Biochemist: The target is a bacterial hemerythrin domain-containing protein: MKRHPALVPLSREHHNGLVIAQRLILGRSTNPRSPWPSAAQGQAKRLLLFFQKELQPHFNFEEIELFPRLLEWSTAGAVPWQPLLETLRDDHRVMRRMIDELSIGRDEGMSIQLRSFGEQLRAHIHVEERELFERMQKECSDEQLAEVMQLVSVYADTTGSSCSLEDD

The starting antibody Fv is: VH: QVQLVQSGAEVKKPGSSVKVSCKASGGTFSNYVISWVRQAPGQGLEWMGRITPLLDFTNYAQKFQGRVTITADKSTSTAYMELSSLRSEDTAVYYCARADTSDPGRYYYFAMDVWGQGTAVTVSS VL: DIQMTQSPSSLSASVGDRVTITCRASQSVEDYLSWYQQKPGKAPKLLIYAANKLESGVPSRFSGSGSGTDFTLTITSLQPEDFATYYCQQSNFMGSTFGQGTKVEIK

Here is the predicted structure of the unmutated complex.
């Protein structure tokens, strides 16, 4: 299904997340024009920068602006939003805890932490693209998607727009 | 007994910069997370930023982004905070403080369990 | 940035009193909350971390409670050495914020 214009900026951020997740899982980049540090400490620093600049603002937008509106817009007889949104909030909480633990800079277990985060992030983004966004496009009205588009536009302006990572 | 010893008091003119040092002893510096906190006369505590020396990773409070630079030299077990474009409002006592990273049950709370003695910085024309 | 609001800004109390100080976060900080004591001319001293865990060497008359957005520091029997200013602090990977402080004065 073609991604609705209201969701395109979020899906572009998901693409960047998938590139980072793959590099964390593999321990390397397969794109020579966009190198990835070989040492775990360098990789950790790159992940922490990405989380600070892109992931945390993305998670906050979803939790503060997007998810509450989906709950308000729920219709009688439709599949409830709450179980999916709770799962996604839980994913965000787990990933924040993983970042907090990584950020203290302890060397032992760092490579395992990096791979685990990559796997968690990849799985999370797949659920958002394949379940959350697909369901929004199927079930939200044109008026509701227009409201989402405005919210995403404000969010994108305040975060200084996306920085695309080159594909692997 | 971990100790943090800061550089001495400074008097600065508006528009200049100040660089405060914070030397650690009695522990393993690469396991520390060092924060900088200031306190203007009669005012509360204000967090400025933090460094994780092992990763050379910094976080800055939004208010100081662009004016503050926090660094660490692992070979001398010393953290530094440099504040540029000084104004009279920057007159304060500047503290460094360590978060203990040795206990898995507490370290990601970033609680500051050891503090330096403070460095008075006065900005006046 | 997360805003931390303490109440009250100041209070007067006598030795032996029970003192309660509250701290409210503008958004959930889970249990990432610490409490500090500061006496005039001195650096702050950590009392409580993880909302309710007492730092080593801190008297058991100090206790912390709460999670999410609402937190409380309690002193169950105020001692002469407890007259000080108290600060809450949230802190995680993204950064940190102190409350504005609560001054506890002798009555």
């Amino acid at each position: 299904m073609k991604r609705h214009p209201a969701l395109v900026p979020l899906s572009r951020e998901h693409h960047n997340g998938l590139v980072i997740a793959q590099r964390l899982i593999l321990g390397r980049s397969t794109n020579p024009r966009s190198p990835w540090p070989s040492a775990a400490q360098g990789q950790a620093k790159r992940l922490l920068l990405f989380f600070q600049k892109e992931l945390q603002p993305h998670f906050n937008f979803e939790e503060i602006e997007l998810f509450p509106r989906l709950l308000e817009w729920s219709t009688a007889g439709a599949v409830p939003w709450q179980p999916l949104l709770e799962t996604l909030r839980d994913d965000h909480r787990v990933m924040r805890r993983m970042i907090d633990e990584l950020s203290i800079g302890r060397d032992e277990g760092m490579s395992i932490q990096l791979r685990s985060f990559g796997e968690q992030l990849r799985a999370h983004i797949h659920v958002e693209e394949r379940e959350l966004f697909e369901r929004m496009q199927k079930e939200c009205s044109d008026e509701q998607l227009a409201e989402v588009m405005q919210l995403v536009s404000v969010y994108a302006d305040t975060t200084g727009s996306s920085c695309s990572l080159e594909d692997d | 007994q971990v100790q943090l010893v800061q550089s001495g008091a400074e008097v600065k003119k508006p528009g200049s910069s100040v660089k405060v040092s914070c030397k650690a002893s009695g522990g393993t510096f690469s396991n520390y997370v060092i924060s900088w906190v200031r306190q203007a006369p009669g005012q509360g505590l204000e967090w400025m930023g933090r460094i994780t020396p092992l990763l050379d990773f910094t976080n800055y409070a939004q208010k100081f982004q662009g004016r503050v630079t926090i660094t660490a030299d692992k070979s001398t077990s010393t953290a530094y905070m440099e504040l540029s474009s000084l104004r009279s409002e920057d007159t304060a006592v500047y503290y460094c403080a360590r978060a203990d990273t040795s206990d898995p049950g507490r370290y990601y709370y970033f609680a500051m369990d050891v503090w330096g003695q403070g460095t008075a910085v006065t900005v006046s024309s | 940035d997360i805003q931390m609001t303490q109440s009250p800004s100041s209070l007067s109390a006598s030795v032996g009193d029970r003192v309660t100080i509250t701290c409210r976060a503008s958004q959930s900080v889970e249990d990432y909350l610490s409490w500090y004591q500061q006496k005039p001319g001195k650096a702050p001293k950590l009392l409580i971390y993880a909302a309710n865990k007492l730092e080593s060497g801190v008297p058991s008359r100090f206790s912390g409670s709460g999670s999410g957005t609402d937190f409380t520091l309690t002193i169950t029997s105020l001692q002469p050495e407890d007259f000080a200013t108290y600060y809450c602090q949230q802190s995680n990977f993204m950064g940190s914020t102190f409350g504005q402080g609560t001054k506890v004065e002798i009555k």

Structural biologist: All structures and binding outcomes here are predictions, with no measured affinities behind them.

Biochemist: Numbering each chain sequentially, with H: for heavy, L: for light and no prefix for the target, what does L:F93V do?

Structural biologist: It is predicted to bind much more weakly. In CDR-L3, L:Phe93 lies against Leu48, Phe51, Gln52, Ile99, Asp100 and Ser103, all in target helices. Valine keeps the backbone hydrogen bond to Asp100 but packs against only Phe51 and Ile99. It seems too small to cover this partly hydrophobic patch. The L:Glu30 salt bridge to Arg97 also disappears.

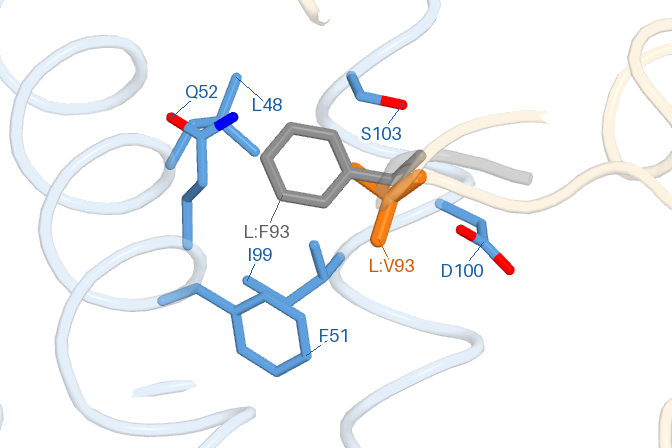
L:F93V beside target Leu48, Phe51, Gln52, Ile99, Asp100 and Ser103, with the old side chain gray, the new one orange and the target's residues blue. Throughout, dashed lines are the polar contacts of just the one model drawn; the text follows the consensus of the predictions, so the two can differ.

Biochemist: What about L:Y32H, in CDR-L1?

Structural biologist: Tighter binding is predicted, and this variant becomes the baseline. L:Tyr32 packs against and hydrogen bonds to both Arg97 and Asp100, whereas histidine does so with Asp100 alone. Its compact polar ring may suit that carboxylate. Elsewhere, H:Phe57 gains contact with Lys45, but H:Asp56 loses its salt bridge there and other CDR-H2 contacts drop away, so the contacts don't readily explain the gain.

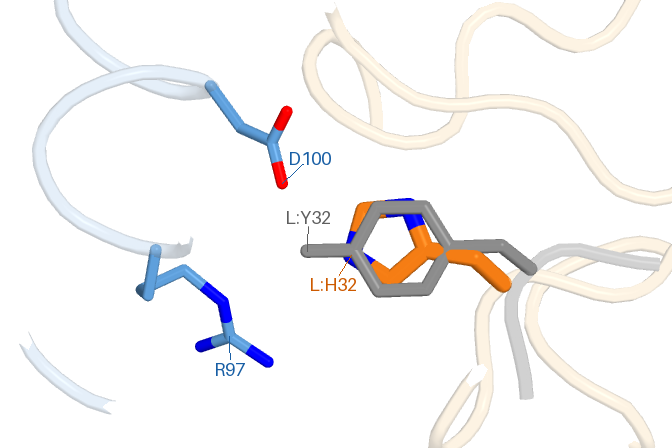
L:Y32H with target Arg97 and Asp100.

Biochemist: With that histidine in place, how does H:F110L fare?

Structural biologist: The variant is predicted to bind more weakly than the baseline. H:Phe110, in CDR-H3, rests on the helical Ile104, which leucine only grazes. Both side chains are hydrophobic, so the ring's reach and shape probably matter. Recovering the H:Asp56 salt bridge to Lys45 is not enough to compensate.

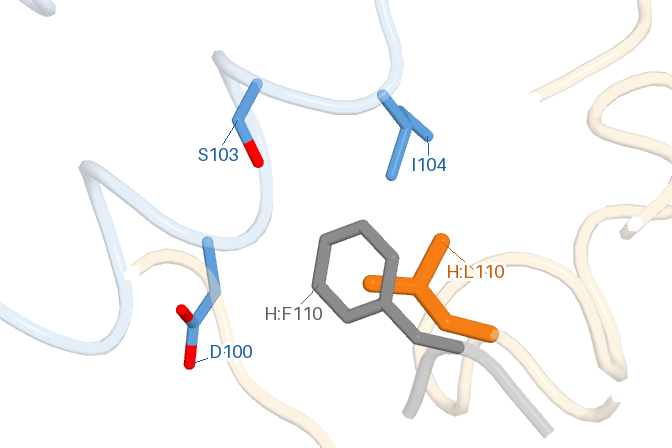
H:F110L near target Asp100, Ser103 and Ile104.

Biochemist: And H:Y108F, which removes a hydroxyl in the same loop?

Structural biologist: Binding is predicted to be weaker. H:Tyr108 lies across Arg97, Asp100 and Glu101, while phenylalanine retains only Glu101. The hydroxyl may help the ring settle on this charged surface. L:Glu30 regains its salt bridge to Arg97, but the baseline stands.

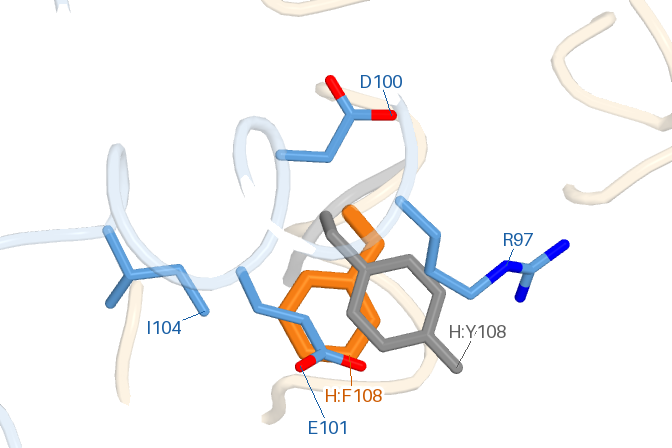
H:Y108F with target Arg97, Asp100, Glu101 and Ile104.

Biochemist: What happens with H:L55Q, in CDR-H2?

Structural biologist: It is expected to bind far more weakly. H:Leu55 nestles against Gln41, Ser103 and the loop residue Gly105. Glutamine keeps Gln41 and a backbone hydrogen bond to Lys45, and now packs on that lysine, but leaves Ser103 and Gly105. Neighboring H:Asp56 loses its own backbone bond to Lys45. A polar amide is probably costly to tuck in here without a hydrogen-bonding partner.

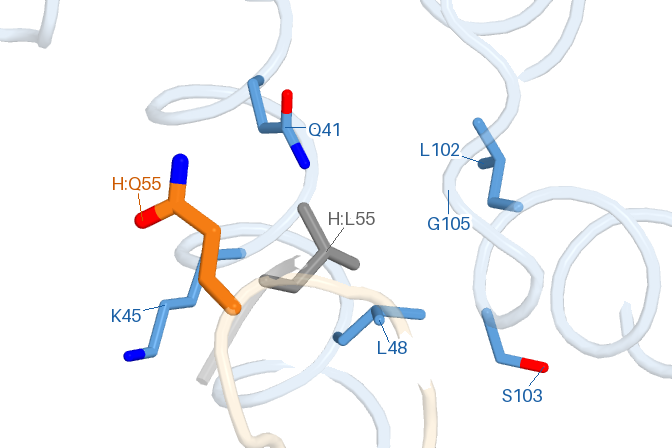
H:L55Q among target Gln41, Lys45, Leu48, Leu102, Ser103 and Gly105.

Biochemist: Back on the light chain, what does L:F93L give?

Structural biologist: Much weaker binding is the prediction. Leucine reaches further than valine, holding Leu48, Phe51, Ile99 and Ser103 along with the backbone bond to Asp100. It still gives up the packing against Gln52 and Asp100. Together, the two substitutions suggest that this patch needs the breadth of an aromatic ring as well as hydrophobicity.

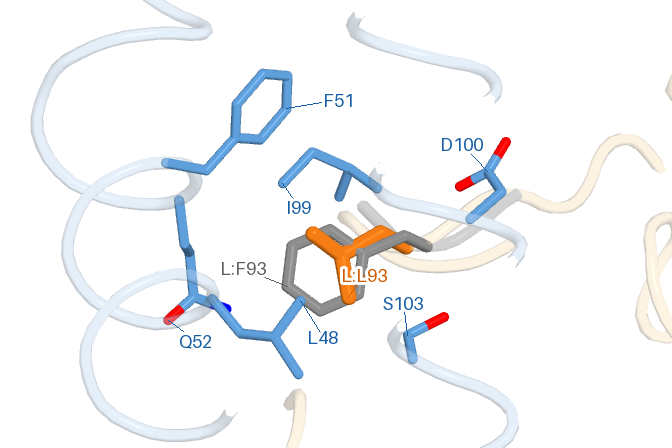
L:F93L beside target Leu48, Phe51, Gln52, Ile99, Asp100 and Ser103.

Biochemist: How about H:Y107N, in CDR-H3?

Structural biologist: This one is predicted to bind more tightly, so it joins L:Y32H in the baseline. H:Tyr107 contacts Glu101 and Ile104, and the smaller asparagine keeps only Ile104. The contacts of H:Thr52 with Ile104 and H:Phe57 with Lys45 also go. Perhaps a small polar residue lets the loop sit more comfortably, but no new contact accounts for the improvement.

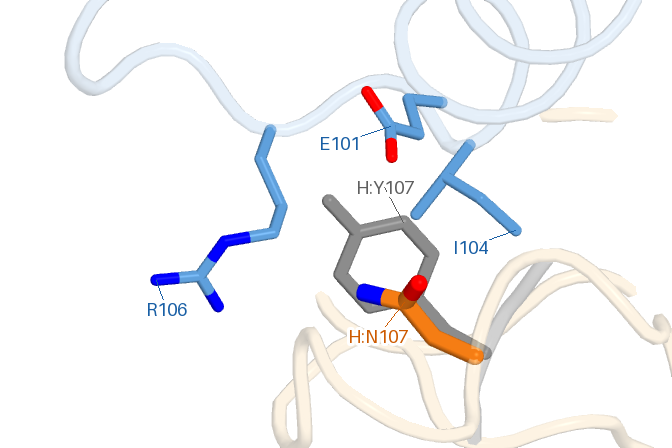
H:Y107N near target Glu101, Ile104 and Arg106.

Biochemist: Two residues along, what does H:Y109F do?

Structural biologist: The model has it binding more weakly. H:Tyr109 only brushes Arg97, whereas phenylalanine settles against Asp100, Glu101 and Ile104. Meanwhile, H:Asn107 loses Ile104, and H:Tyr108 loses its packing on Arg97 and Asp100. The new ring appears to displace its neighbors, putting a nonpolar group next to two carboxylates.

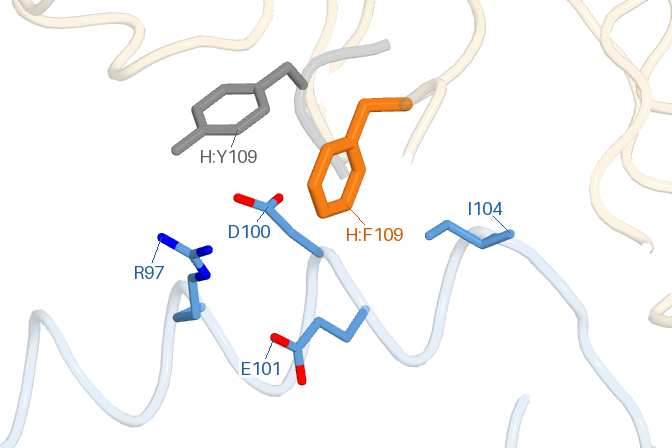
H:Y109F with target Arg97, Asp100, Glu101 and Ile104.

Biochemist: H:Y108K puts a positive charge near those carboxylates. What is the outcome?

Structural biologist: It is predicted to bind more weakly. In this baseline, H:Tyr108 hydrogen bonds to Arg97 and packs against Arg97, Asp100 and Glu101. Lysine forms no salt bridge and merely skims Glu101 and Ile104. A flexible charged chain seems a poor substitute for the ring, and nearby Arg97 could repel it.

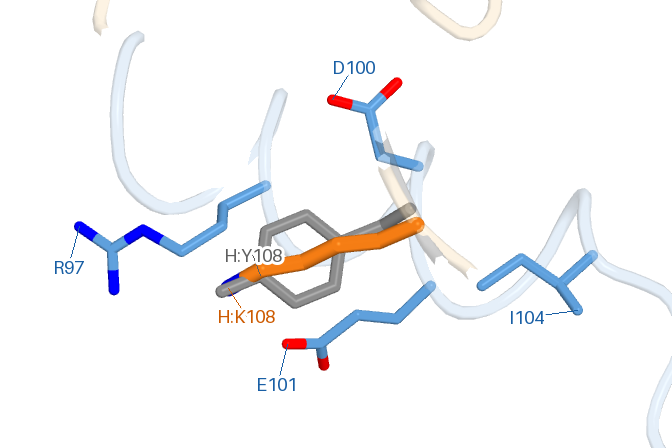
H:Y108K with target Arg97, Asp100, Glu101 and Ile104.

Biochemist: What about a larger ring at heavy position 110, H:F110W?

Structural biologist: Predicted binding weakens. H:Phe110 now sits against Asp100 and Ile104, but tryptophan makes only glancing contact with Asp100 and Ser103. L:Phe93 also stops packing on Asp100. Since both leucine and tryptophan lose their hold on Ile104, the site probably favors phenylalanine's particular size and shape.

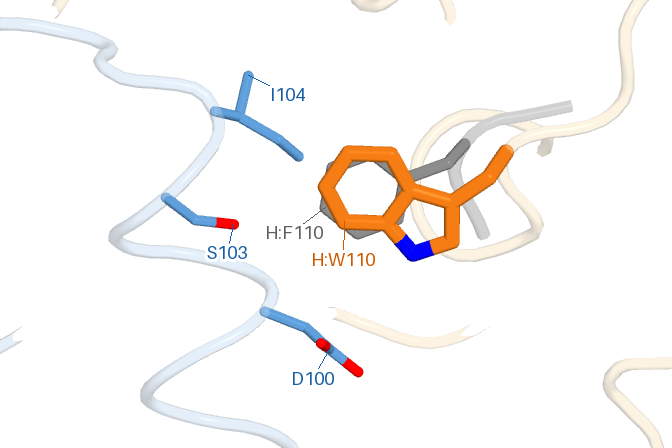
H:F110W near target Asp100, Ser103 and Ile104.

Biochemist: And H:N59S, in CDR-H2?

Structural biologist: It is predicted to bind about as tightly as the baseline, which stays as it is. Asparagine and serine both make only marginal contact with Gln52, so this position likely contributes little. H:Phe57 picks up Gln52, while L:Phe93 loses packing on Leu48, Asp100 and Ser103. The contacts leave it unclear why those losses carry no apparent cost.

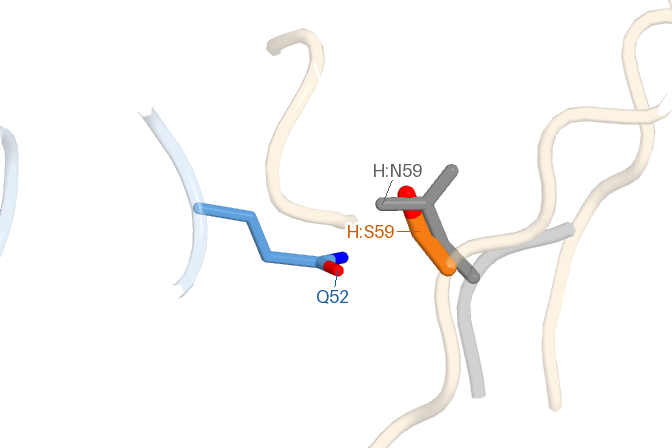
H:N59S beside target Gln52.

Biochemist: What does H:L55M do?

Structural biologist: The variant is predicted to bind more tightly and becomes the new baseline. Methionine keeps leucine's contacts with Gln41 and Gly105 and adds Ala44 and Lys45. H:Leu54 gains a backbone hydrogen bond to Gln41, and H:Phe57 reaches Gln52. A longer, flexible side chain that is still nonpolar plausibly fits better between the target's helix and loop.

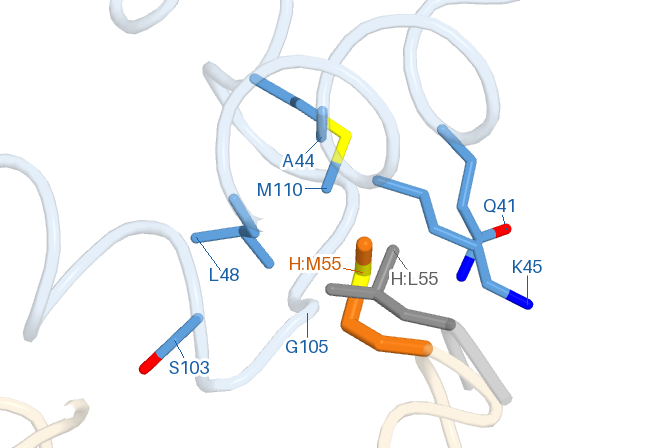
H:L55M among target Gln41, Ala44, Lys45, Leu48, Ser103, Gly105 and Met110.

Biochemist: Starting from that methionine, how does H:M55Q compare?

Structural biologist: It is predicted to bind much more weakly. Methionine's four packing contacts give way to light touches on Ala44, Lys45, Leu102, Ser103, Gly105 and Met110. The H:Leu54 backbone bond to Gln41 goes, as does the L:Phe93 contact with Gln52. Glutamine is close to methionine in length and fares badly against both it and leucine, which points to polarity as the problem.

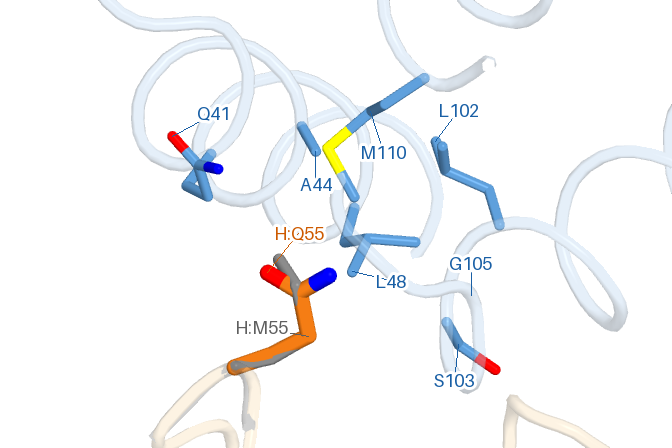
H:M55Q among target Gln41, Ala44, Leu48, Leu102, Ser103, Gly105 and Met110.

Biochemist: How does H:Y108W turn out?

Structural biologist: Weaker binding is expected. Tryptophan keeps tyrosine's contacts with Asp100 and Glu101 and adds Arg97, which the tyrosine no longer packs against in this baseline. However, H:Asn107 comes away from Ile104, so the extra bulk may disturb the loop. Tyrosine's combination of a single ring and a polar tip seems to suit the site better than phenylalanine, lysine or tryptophan.

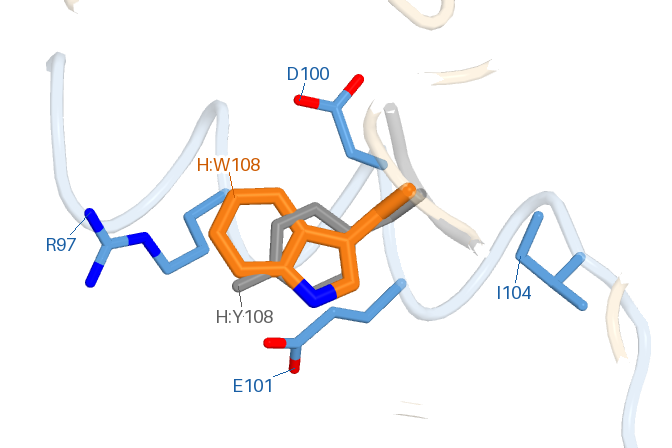
H:Y108W with target Arg97, Asp100, Glu101 and Ile104.

Biochemist: And H:F57R, in CDR-H2?

Structural biologist: That variant is predicted to bind more weakly. H:Phe57 covers Leu48, Leu49 and Gln52, while arginine keeps only Leu48. H:Asp56 loses both its salt bridge and its backbone bond to Lys45, although H:Met55 trades its packing on that lysine for a backbone bond. A positive charge is probably unwelcome over two leucines and close to a lysine.

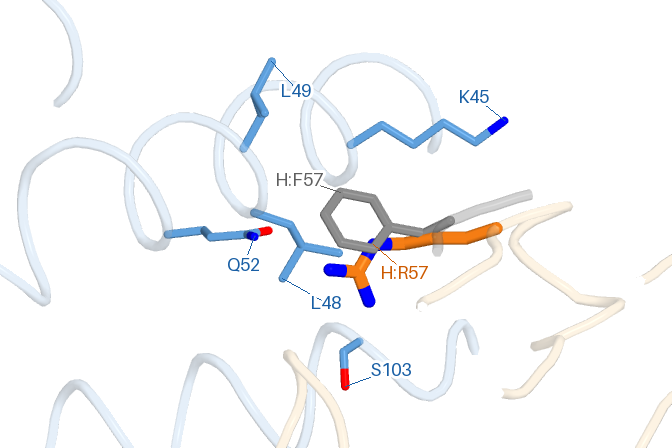
H:F57R beside target Lys45, Leu48, Leu49, Gln52 and Ser103.

Biochemist: Which design comes out best overall?

Structural biologist: The one carrying L:Y32H/H:Y107N/H:L55M. It is predicted to bind much more tightly than the starting antibody, and its interface is modelled with confidence.

Its sequence is: VH: QVQLVQSGAEVKKPGSSVKVSCKASGGTFSNYVISWVRQAPGQGLEWMGRITPLMDFTNYAQKFQGRVTITADKSTSTAYMELSSLRSEDTAVYYCARADTSDPGRNYYFAMDVWGQGTAVTVSS VL: DIQMTQSPSSLSASVGDRVTITCRASQSVEDHLSWYQQKPGKAPKLLIYAANKLESGVPSRFSGSGSGTDFTLTITSLQPEDFATYYCQQSNFMGSTFGQGTKVEIK

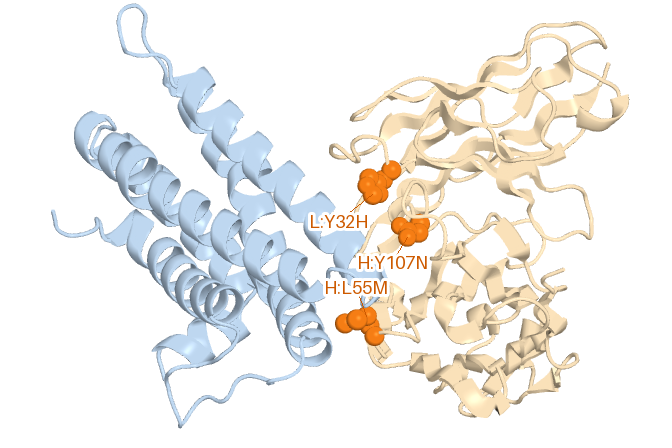
The final complex, with the target pale blue, the binder pale orange and the side chains that differ from the start as orange spheres.

Biochemist: So what does this target want from a binder?

Structural biologist: The predictions favor close nonpolar packing on its helices, supported by a few polar contacts. Phenylalanine is preferred at three positions: L:Phe93 on the patch around Phe51 and Ile99, H:Phe57 over Leu48 and Leu49, and H:Phe110 on Ile104. The site by Gln41, Ala44, Lys45 and Gly105 favors a flexible nonpolar side chain, with H:Met55 the best tried.

On the polar side, L:His32 and the L:Phe93 backbone hydrogen bond to Asp100, H:Tyr108 lies over Asp100 and Glu101, and H:Asp56 pairs with Lys45. The smaller H:Asn107 is favored over tyrosine, while H:Asn59 tolerates serine.

The predictions argue most strongly against shrinking L:Phe93 or putting glutamine at heavy position 55. They also disfavor resizing H:Phe110, removing the hydroxyl from H:Tyr108 or H:Tyr109, enlarging H:Tyr108, and placing a positive charge at heavy position 57 or 108. How well a side chain fits appears to matter more than how many residues it touches.